# Antibody variants against an AsnC family regulator

The target is an AsnC family transcriptional regulator from Primorskyibacter.

Target sequence: MTTCVFVQIRCKPGTTYLVADAIALKEIHSELYSTSGEYDLLMKLYIPEGEDVGKFINSHMLDIDGLERTMTTMTFKAF

Starting antibody Fv, numbered sequentially along each chain: VH: QVQLVQSGAEVKKPGASVKVSCETSGYDFTIGIISWVRQAPGHGLEWMGWIYLYYGSKNYAQKLQGRVTMTTDTSTSTAYMELRSLRSDDTAVYYCARLVFFPGRKYYWGQGTLVTVSS VL: DIQMTQSPSSVSASVGDRVTITCRASQGISIVLAWFQHKPGKAPKLLIYAASRLQSGVPSRFSGSGSGTDFTLTISSLQPEDFATYYCQQYFRKAFTFGQGTRLEIK

Modelled complex:
């Protein structure tokens, strides 16, 4: 069972495209958007069955320069 | 039409340096990364390093740290790879490759540059 | 750096055969793996990225699978143009690495 999650990503000033390129390089996301407000990017992805959500996300984001913080939102039901 | 055109073949002596150029066209130069890959005769592909074109951020293969420098010149849309303290086992064909991610992943290669290191 | 080990080193096959090439990473790399085809005198060609995603313009007889440390490239029905050397590459960490290659030869 895969889990759909959304990750909001805050980037250091001037680094949003650098962070977006680093995420895109790994191709783990299903959708990636630039956003307004407190966060700079919104990523949709599916966590593989049996994976810890936090560990999965952290292991893919570990070496991305320009990353300041993330906020992960779990989903329960799609309508 | 995207093209990557590399500089011509070079013959060098051990201890010298070589600088291979990779001129790009067909895309905004600042989009994506340039990766450098080489292949020695009778051997497989070896990744050397990459550079983010917009930011100039770089990462090199550990075995080449201290000997390789990757740079860009935005005014000429050209990427460079310099390898110093050449040895005979640096004889190889050197490729530049451009990876662009948006709107979709695209991978473009230069034609290759033969560098021969002989005493 | 993460080491990538391919097997077999070479395989001899006929047109129409199904061929499977494997790649093992020295540590977990999720699905962040690519497969390249390389022919003498030509630049390498990307076939598969993200372990299983087919690059635009690549024939559907090529497929990839795997995650973590074990990955497979499959060619379902070999064509004459498929005789080449195949490389896996991890791009999970900043320092990319290739496998040593698998030569696919005509029988």
């Amino acid at each position: 069972m895969t889990t759909c999650v959304f990750v909001q990503i805050r980037c250091k000033p001037g680094t949003t495209y650098l962070v977006a390129d680093a995420i895109a390089l790994k191709e783990i996301h299903s959708e990636l958007y630039s956003t307004s407000g407190e966060y700079d990017l919104l990523m949709k992805l599916y966590i593989p069955e049996g994976e810890d959500v936090g560990k999965f996300i952290n292991s893919h984001m570990l070496d991305i320069d320009g990353l300041e913080r993330t906020m992960t939102t779990m989903t329960f039901k799609a309508f | 039409q995207v093209q990557l055109v590399q500089s011509g073949a070079e013959v060098k002596k051990p201890g010298a340096s070589v600088k291979v150029s990779c001129e790009t066209s067909g895309y905004d130069f600042t989009i994506g990364i340039i990766s450098w890959v080489r292949q020695a005769p009778g051997h497989g592909l070896e990744w050397m390093g990459w550079i983010y074109l917009y930011y100039g951020s770089k990462n090199y293969a550990q075995k080449l740290q201290g000997r390789v420098t990757m740079t860009t010149d935005t005014s000429t849309s050209t990427a460079y790879m310099e390898l110093r303290s050449l040895r005979s086992d640096d004889t190889a064909v050197y490729y530049c490759a451009r990876l662009v991610f948006f709107p979709g992943r695209k991978y473009y290669w230069g034609q290759g540059t033969l560098v021969t290191v002989s005493s | 750096d993460i080491q990538m080990t391919q097997s077999p080193s070479s395989v001899s096959a006929s047109v129409g055969d199904r061929v499977t090439i494997t790649c093992r990473a020295s540590q977990g790399i999720s699905i962040v793996l690519a497969w390249f085809q390389h022919k003498p005198g030509k630049a390498p060609k990307l076939l598969i990225y993200a372990a299983s995603r087919l690059q635009s313009g690549v024939p559907s007889r090529f497929s990839g699978s795997g995650s973590g440390t074990d990955f497979t490239l499959t060619i379902s029905s070999l064509q004459p143009e498929d005789f080449a050397t195949y490389y896996c590459q991890q791009y999970f960490r900043k320092a990319f690495t290739f496998g040593q290659g698998t030569r696919l030869e005509i029988k």

All structures and binding changes here are computed predictions, and none has been checked by experiment.

## CDR-H3 and the target helix

The first variant is H:F101→R (H: and L: mark the antibody's heavy and light chains, and target residues have no prefix). In CDR-H3, H:F101 lies against D21, A24 and L25. Relative to the parent sequence, meaning the best design so far, the mutation makes the antibody a poorer predicted binder. The variant cannot be placed reliably on the target, so its contacts are unknown. A charged, flexible arginine probably suits the nonpolar A24 and L25 less than a phenyl ring does. H:F101 stays.

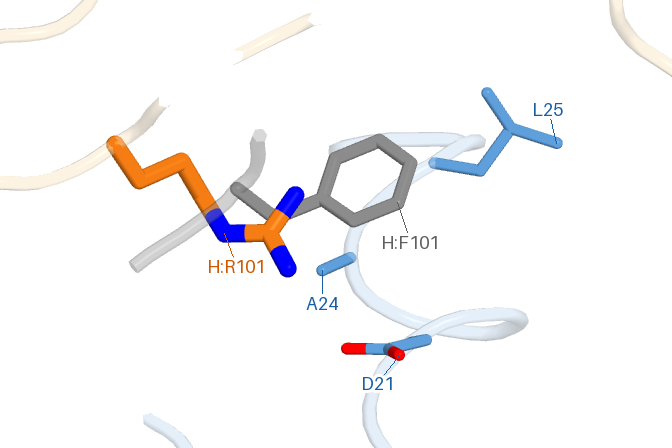
H:F101→R laid onto the parent's pose, with the old side chain gray, the new one orange, and target residues D21, A24 and L25 blue. In every panel, a dashed line is a polar contact in that particular model; the text goes by what most predictions agree on, which may be fewer bonds.

H:F101→L/L:R53→M/L:Y91→G replaces the same phenylalanine, an arginine salt-bridged to E27, and a tyrosine resting against L25 and K26. Predicted binding under these mutations is impaired, and they are dropped. Again the pose is too uncertain to read. Losing aromatic surface or a charge pair could each be costly, but the combination does not separate them.

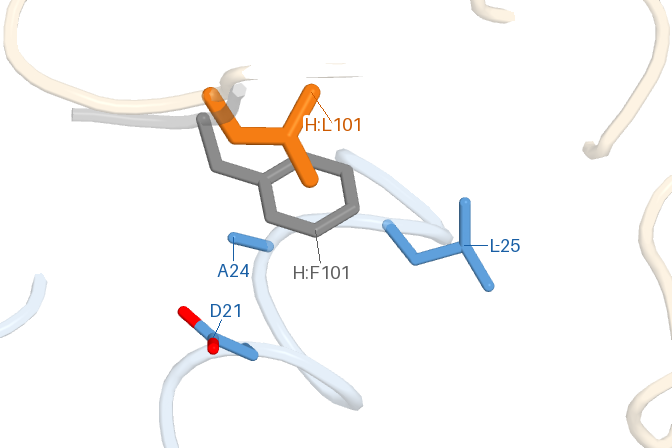
H:F101→L laid onto the parent's pose, beside target D21, A24 and L25.

## The loops around L18, D21 and L25

H:I31→P changes a CDR-H1 residue that has no consistent contact with the target. The modeled complex suggests that the mutation tightens binding versus the parent sequence, and it is carried forward. Proline only grazes D21. Elsewhere, H:S57 gains contact with L18 and a hydrogen bond to D65, while L:Y91 loses its packing against K26. Proline restricts the backbone, so the benefit may come from a loop shape that seats neighboring residues better.

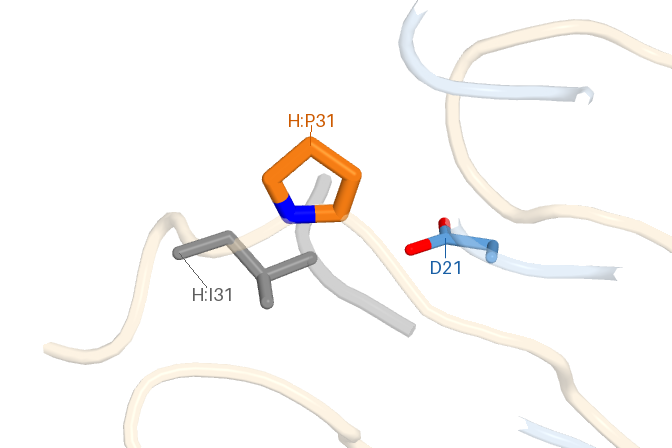
H:I31→P beside target D21.

L:F96→W enlarges a CDR-L3 ring that sits against L25. With it in place, binding is predicted to be stronger than for the parent sequence, which now takes the tryptophan. The partner is still L25. The broader indole plausibly covers that leucine more completely.

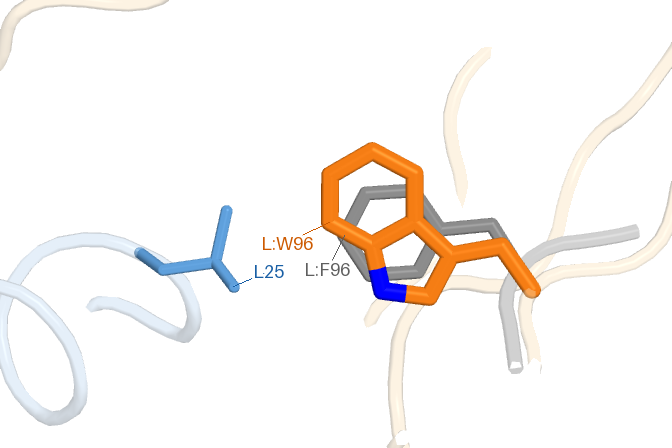
L:F96→W beside target L25.

H:G32→R adds a long side chain where CDR-H1 just brushes D21. Relative to the parent sequence, this makes the antibody a poorer binder in the model, so glycine stays. Arginine also only brushes D21, forming no salt bridge, and H:F102 loses contact with A20. Its bulk may disturb the nearby loops without a compensating charge pair.

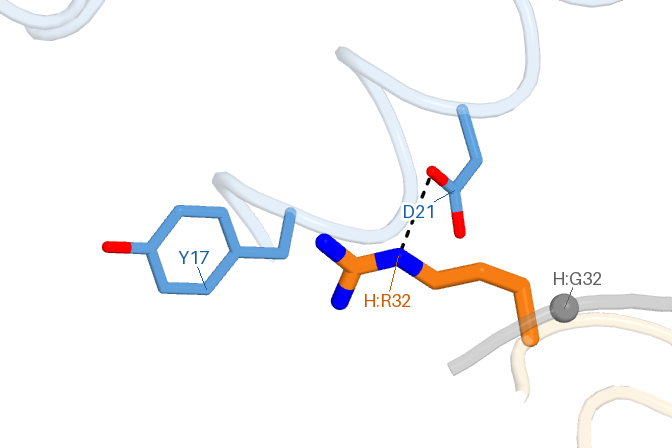
H:G32→R with target Y17 and D21.

H:Y55→M replaces a CDR-H2 ring lying against Y17 and L18. Computed binding under this mutation is impaired, and tyrosine is retained. Methionine keeps L18 but trades Y17 for T15. H:Y52 gains a hydrogen bond to the A22 backbone, and H:R105 and L:A50 settle against E27. These additions apparently do not make up for the flat, rigid surface of the ring.

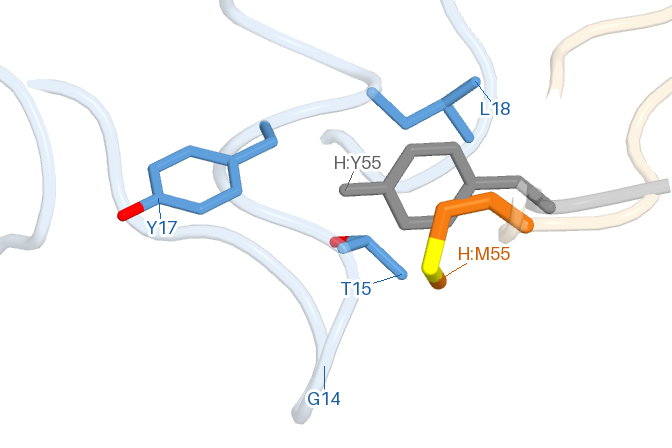
H:Y55→M with target G14, T15, Y17 and L18.

H:P31→I restores the starting residue where proline grazes D21. The modeled complex suggests that this greatly loosens binding versus the parent sequence, so proline stays. Isoleucine finds no lasting partner, and both the H:S57 hydrogen bond to D65 and the H:F102 contact with A20 disappear. This supports the idea that proline helps position other parts of the binding site.

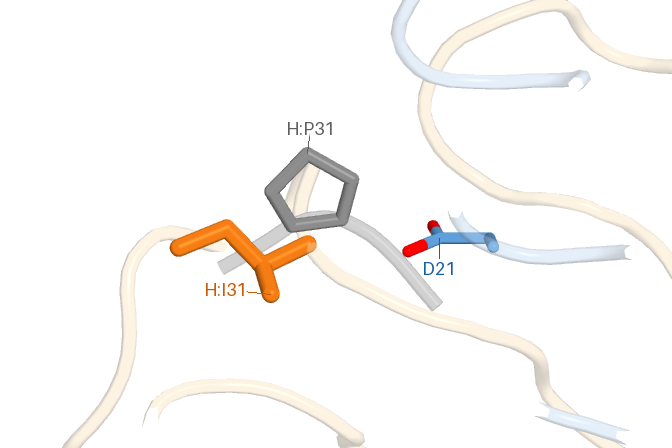
H:P31→I beside target D21.

H:L99→I alters a CDR-H3 residue in marginal contact with L25. With it in place, predicted binding is about the same as for the parent sequence, which keeps leucine. Isoleucine meets L25 just as lightly, so the different branching probably matters little.

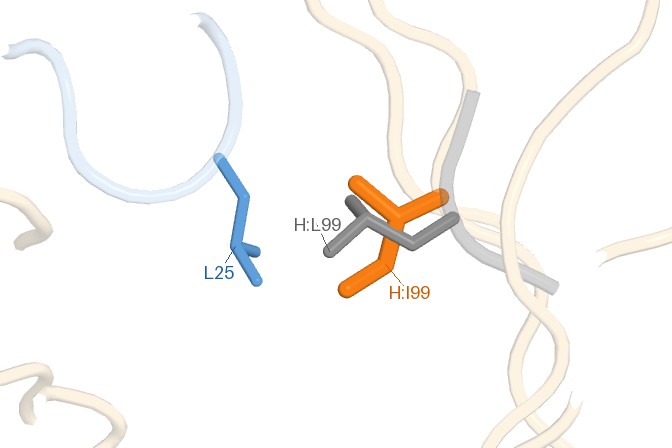
H:L99→I beside target L25.

L:Y91→G, now on its own, removes a CDR-L3 side chain that rests on L25. Relative to the parent sequence, it makes the antibody a far poorer predicted binder and is discarded. Glycine only skims L25 and K26. H:S57 also loses L18, and H:R105 loses its hydrogen bond to the L25 backbone. Removing the side chain likely leaves a hollow beside L25 and may make the loop more mobile.

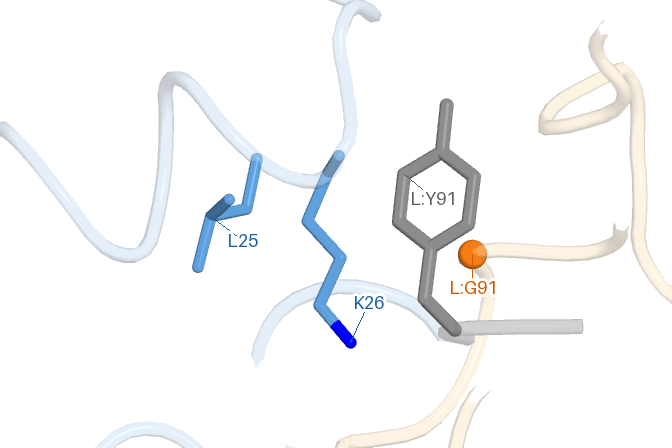
L:Y91→G with target L25 and K26.

H:I33→N puts a polar amide in CDR-H1, where isoleucine contacts L25 in the current parent sequence. Modeled binding under this mutation is severely impaired, and isoleucine is kept. Asparagine makes no persistent target contact. L:A50 gains contact with E27, but H:F102 leaves A20, and the hydrogen bonds from H:S57 to D65 and from H:R105 to the L25 backbone are lost. A leucine side chain offers an amide nothing to hydrogen-bond with, which may explain the cost.

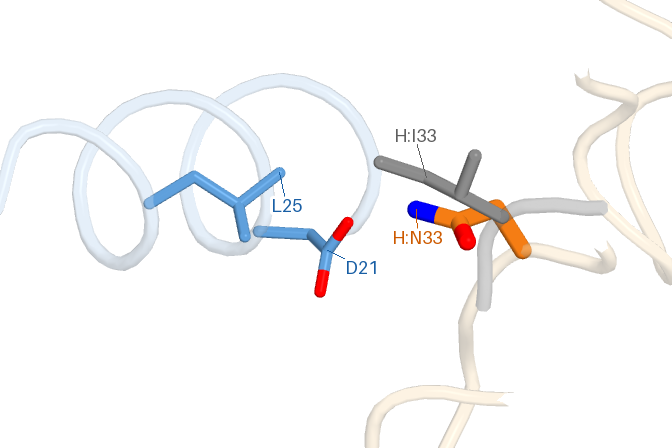
H:I33→N with target D21 and L25.

## The polar rim at E27, H60 and D65

H:R105→M replaces a CDR-H3 arginine that forms a salt bridge with E27 and hydrogen bonds to the backbone of A24 and L25. The modeled complex suggests that the mutation sharply loosens binding versus the parent sequence, and it is not adopted. Methionine has only glancing contact with L25 and E27, while H:F102 loses A20 and L:F92 loses S59. Arginine probably suits this spot because it can both donate hydrogen bonds to exposed carbonyls at the helix end and pair with the adjacent acid. Methionine can do neither.

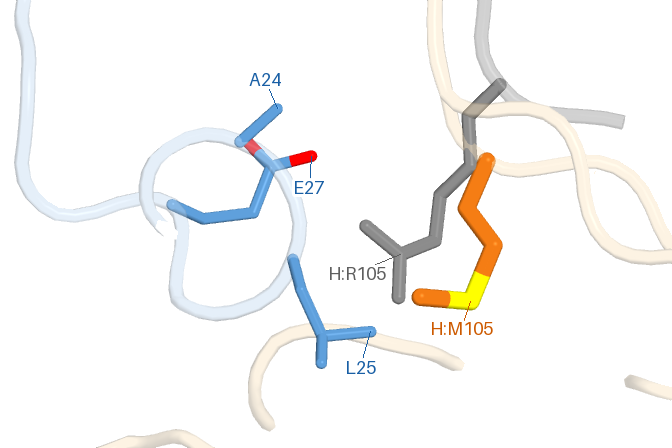
H:R105→M with target A24, L25 and E27.

H:S57→V/L:Q55→E/L:Y91→M spans both chains. The serine contacts L18 and hydrogen-bonds to D65, the glutamine has no stable target contact, and the tyrosine rests on L25. With these mutations in place, binding is predicted to be stronger than for the parent sequence, and all three are carried forward.

H:V57 lies against L18 and D65 without the hydrogen bond, L:M91 keeps the L25 contact, and L:E55 still has no regular partner. L:A50 gains contact with E27, while H:R105 gives up its bond to the L25 backbone. Valine may be a better nonpolar match for L18, and methionine seems to supply the bulk beside L25 that glycine lacks. No single mutation can be credited with the gain.

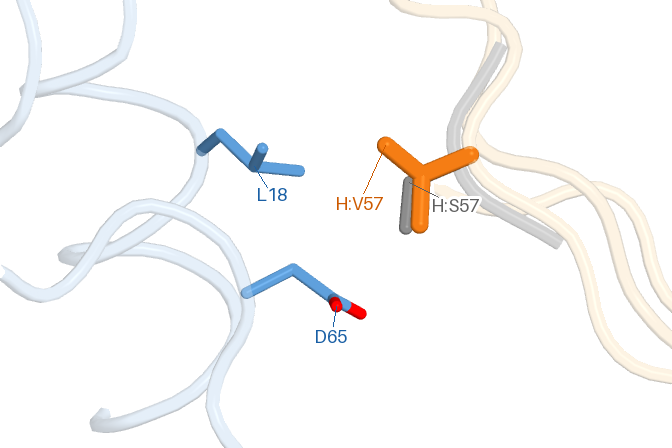
H:S57→V with target L18 and D65.

L:F92→L changes a CDR-L3 residue that leans on H60 and hydrogen-bonds to K26 through its own backbone. Relative to the parent sequence, the mutation is expected to make the antibody a poorer binder, so phenylalanine stays. Leucine keeps both interactions and adds packing against K26, so the contacts do not explain the loss. A flat ring may simply fit the histidine better.

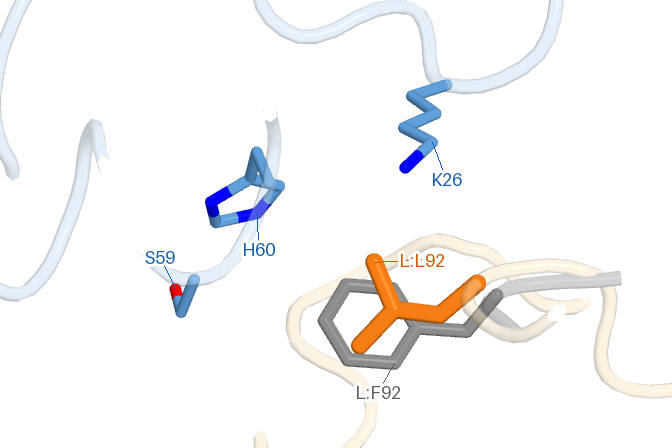
L:F92→L with target K26, S59 and H60.

## CDR-H3 and the surrounding aromatics

H:V100→I lengthens a CDR-H3 side chain that does not consistently reach the target. Predicted binding under this mutation is preserved, and the parent sequence keeps valine. Isoleucine finds no partner either, so its extra carbon presumably adds nothing to the interface.

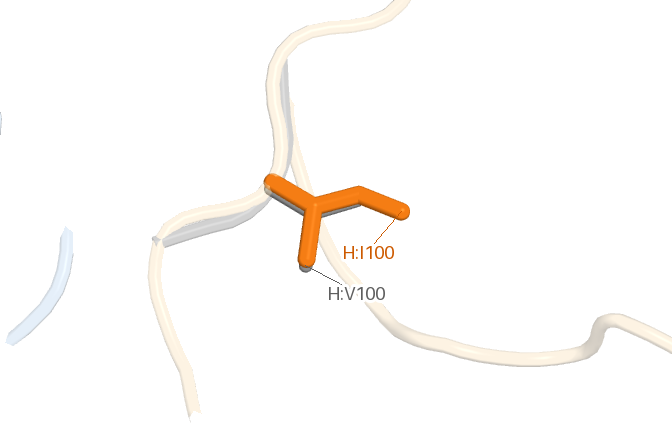
H:V100→I, with no target residue near enough to be drawn.

H:Y52→A/H:Y55→F/L:W96→V changes the CDR-H2 tyrosines that lie against L18 and the tryptophan that covers L25. The modeled complex suggests that the combination greatly loosens binding versus the parent sequence, and it is set aside.

The antibody shifts on the target. H:A52 now meets D21, H:F55 stays on L18, and L:V96 has no lasting contact. CDR-H1 engages more, with H:P31 against Y17, H:I33 against L25 and the H:G32 backbone hydrogen-bonded to D21, but H:F101 loses D21, A24 and L25. Removing large rings probably undermines the original seating, although each mutation's share is unknown.

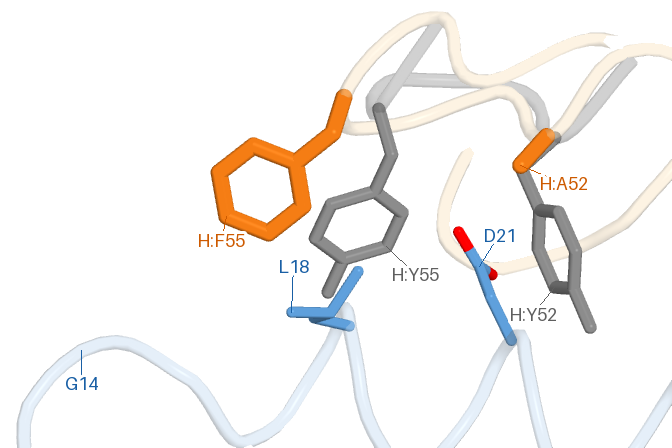
H:Y55→F and H:Y52→A with target G14, L18 and D21, the parent laid onto the new pose.

## The whole interface

The best design overall is H:I31→P/H:S57→V/L:Q55→E/L:Y91→M/L:F96→W. It is predicted to bind far better than the starting antibody, with moderate confidence in the modeled interface.

Final sequence: VH: QVQLVQSGAEVKKPGASVKVSCETSGYDFTPGIISWVRQAPGHGLEWMGWIYLYYGVKNYAQKLQGRVTMTTDTSTSTAYMELRSLRSDDTAVYYCARLVFFPGRKYYWGQGTLVTVSS VL: DIQMTQSPSSVSASVGDRVTITCRASQGISIVLAWFQHKPGKAPKLLIYAASRLESGVPSRFSGSGSGTDFTLTISSLQPEDFATYYCQQMFRKAWTFGQGTRLEIK

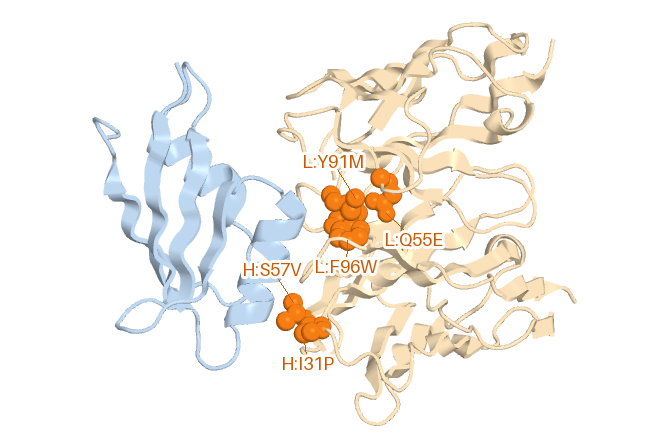
The whole final complex, with the target pale blue, the antibody pale orange, and side chains that differ from the start as orange spheres.

Against this target, the predictions favor generous nonpolar cover for the helix face bearing L18, A24 and L25. Around L25, that means phenylalanine at H:101, tryptophan at L:96, isoleucine at H:33, and a substantial side chain such as methionine or tyrosine at L:91. Around L18, they favor tyrosine over methionine at H:55. H:Y52 and H:V57 complete that patch, though changes to them are tested only in combinations. Proline is preferred at H:31, probably for its effect on loop shape.

At the rim, the predictions favor arginine at H:105, linking the helix backbone and E27, and an aromatic ring at L:92 against H60. L:S30 at H60 and L:K94 at D63 and D65 also make contacts, but their importance is untested. Conservative swaps at H:99 and H:100 make little predicted difference. The models argue against putting charged or polar side chains in place of the hydrophobic ones on L25, crowding H:32 with arginine, removing the charge at H:105, or cutting large contact residues down to small ones.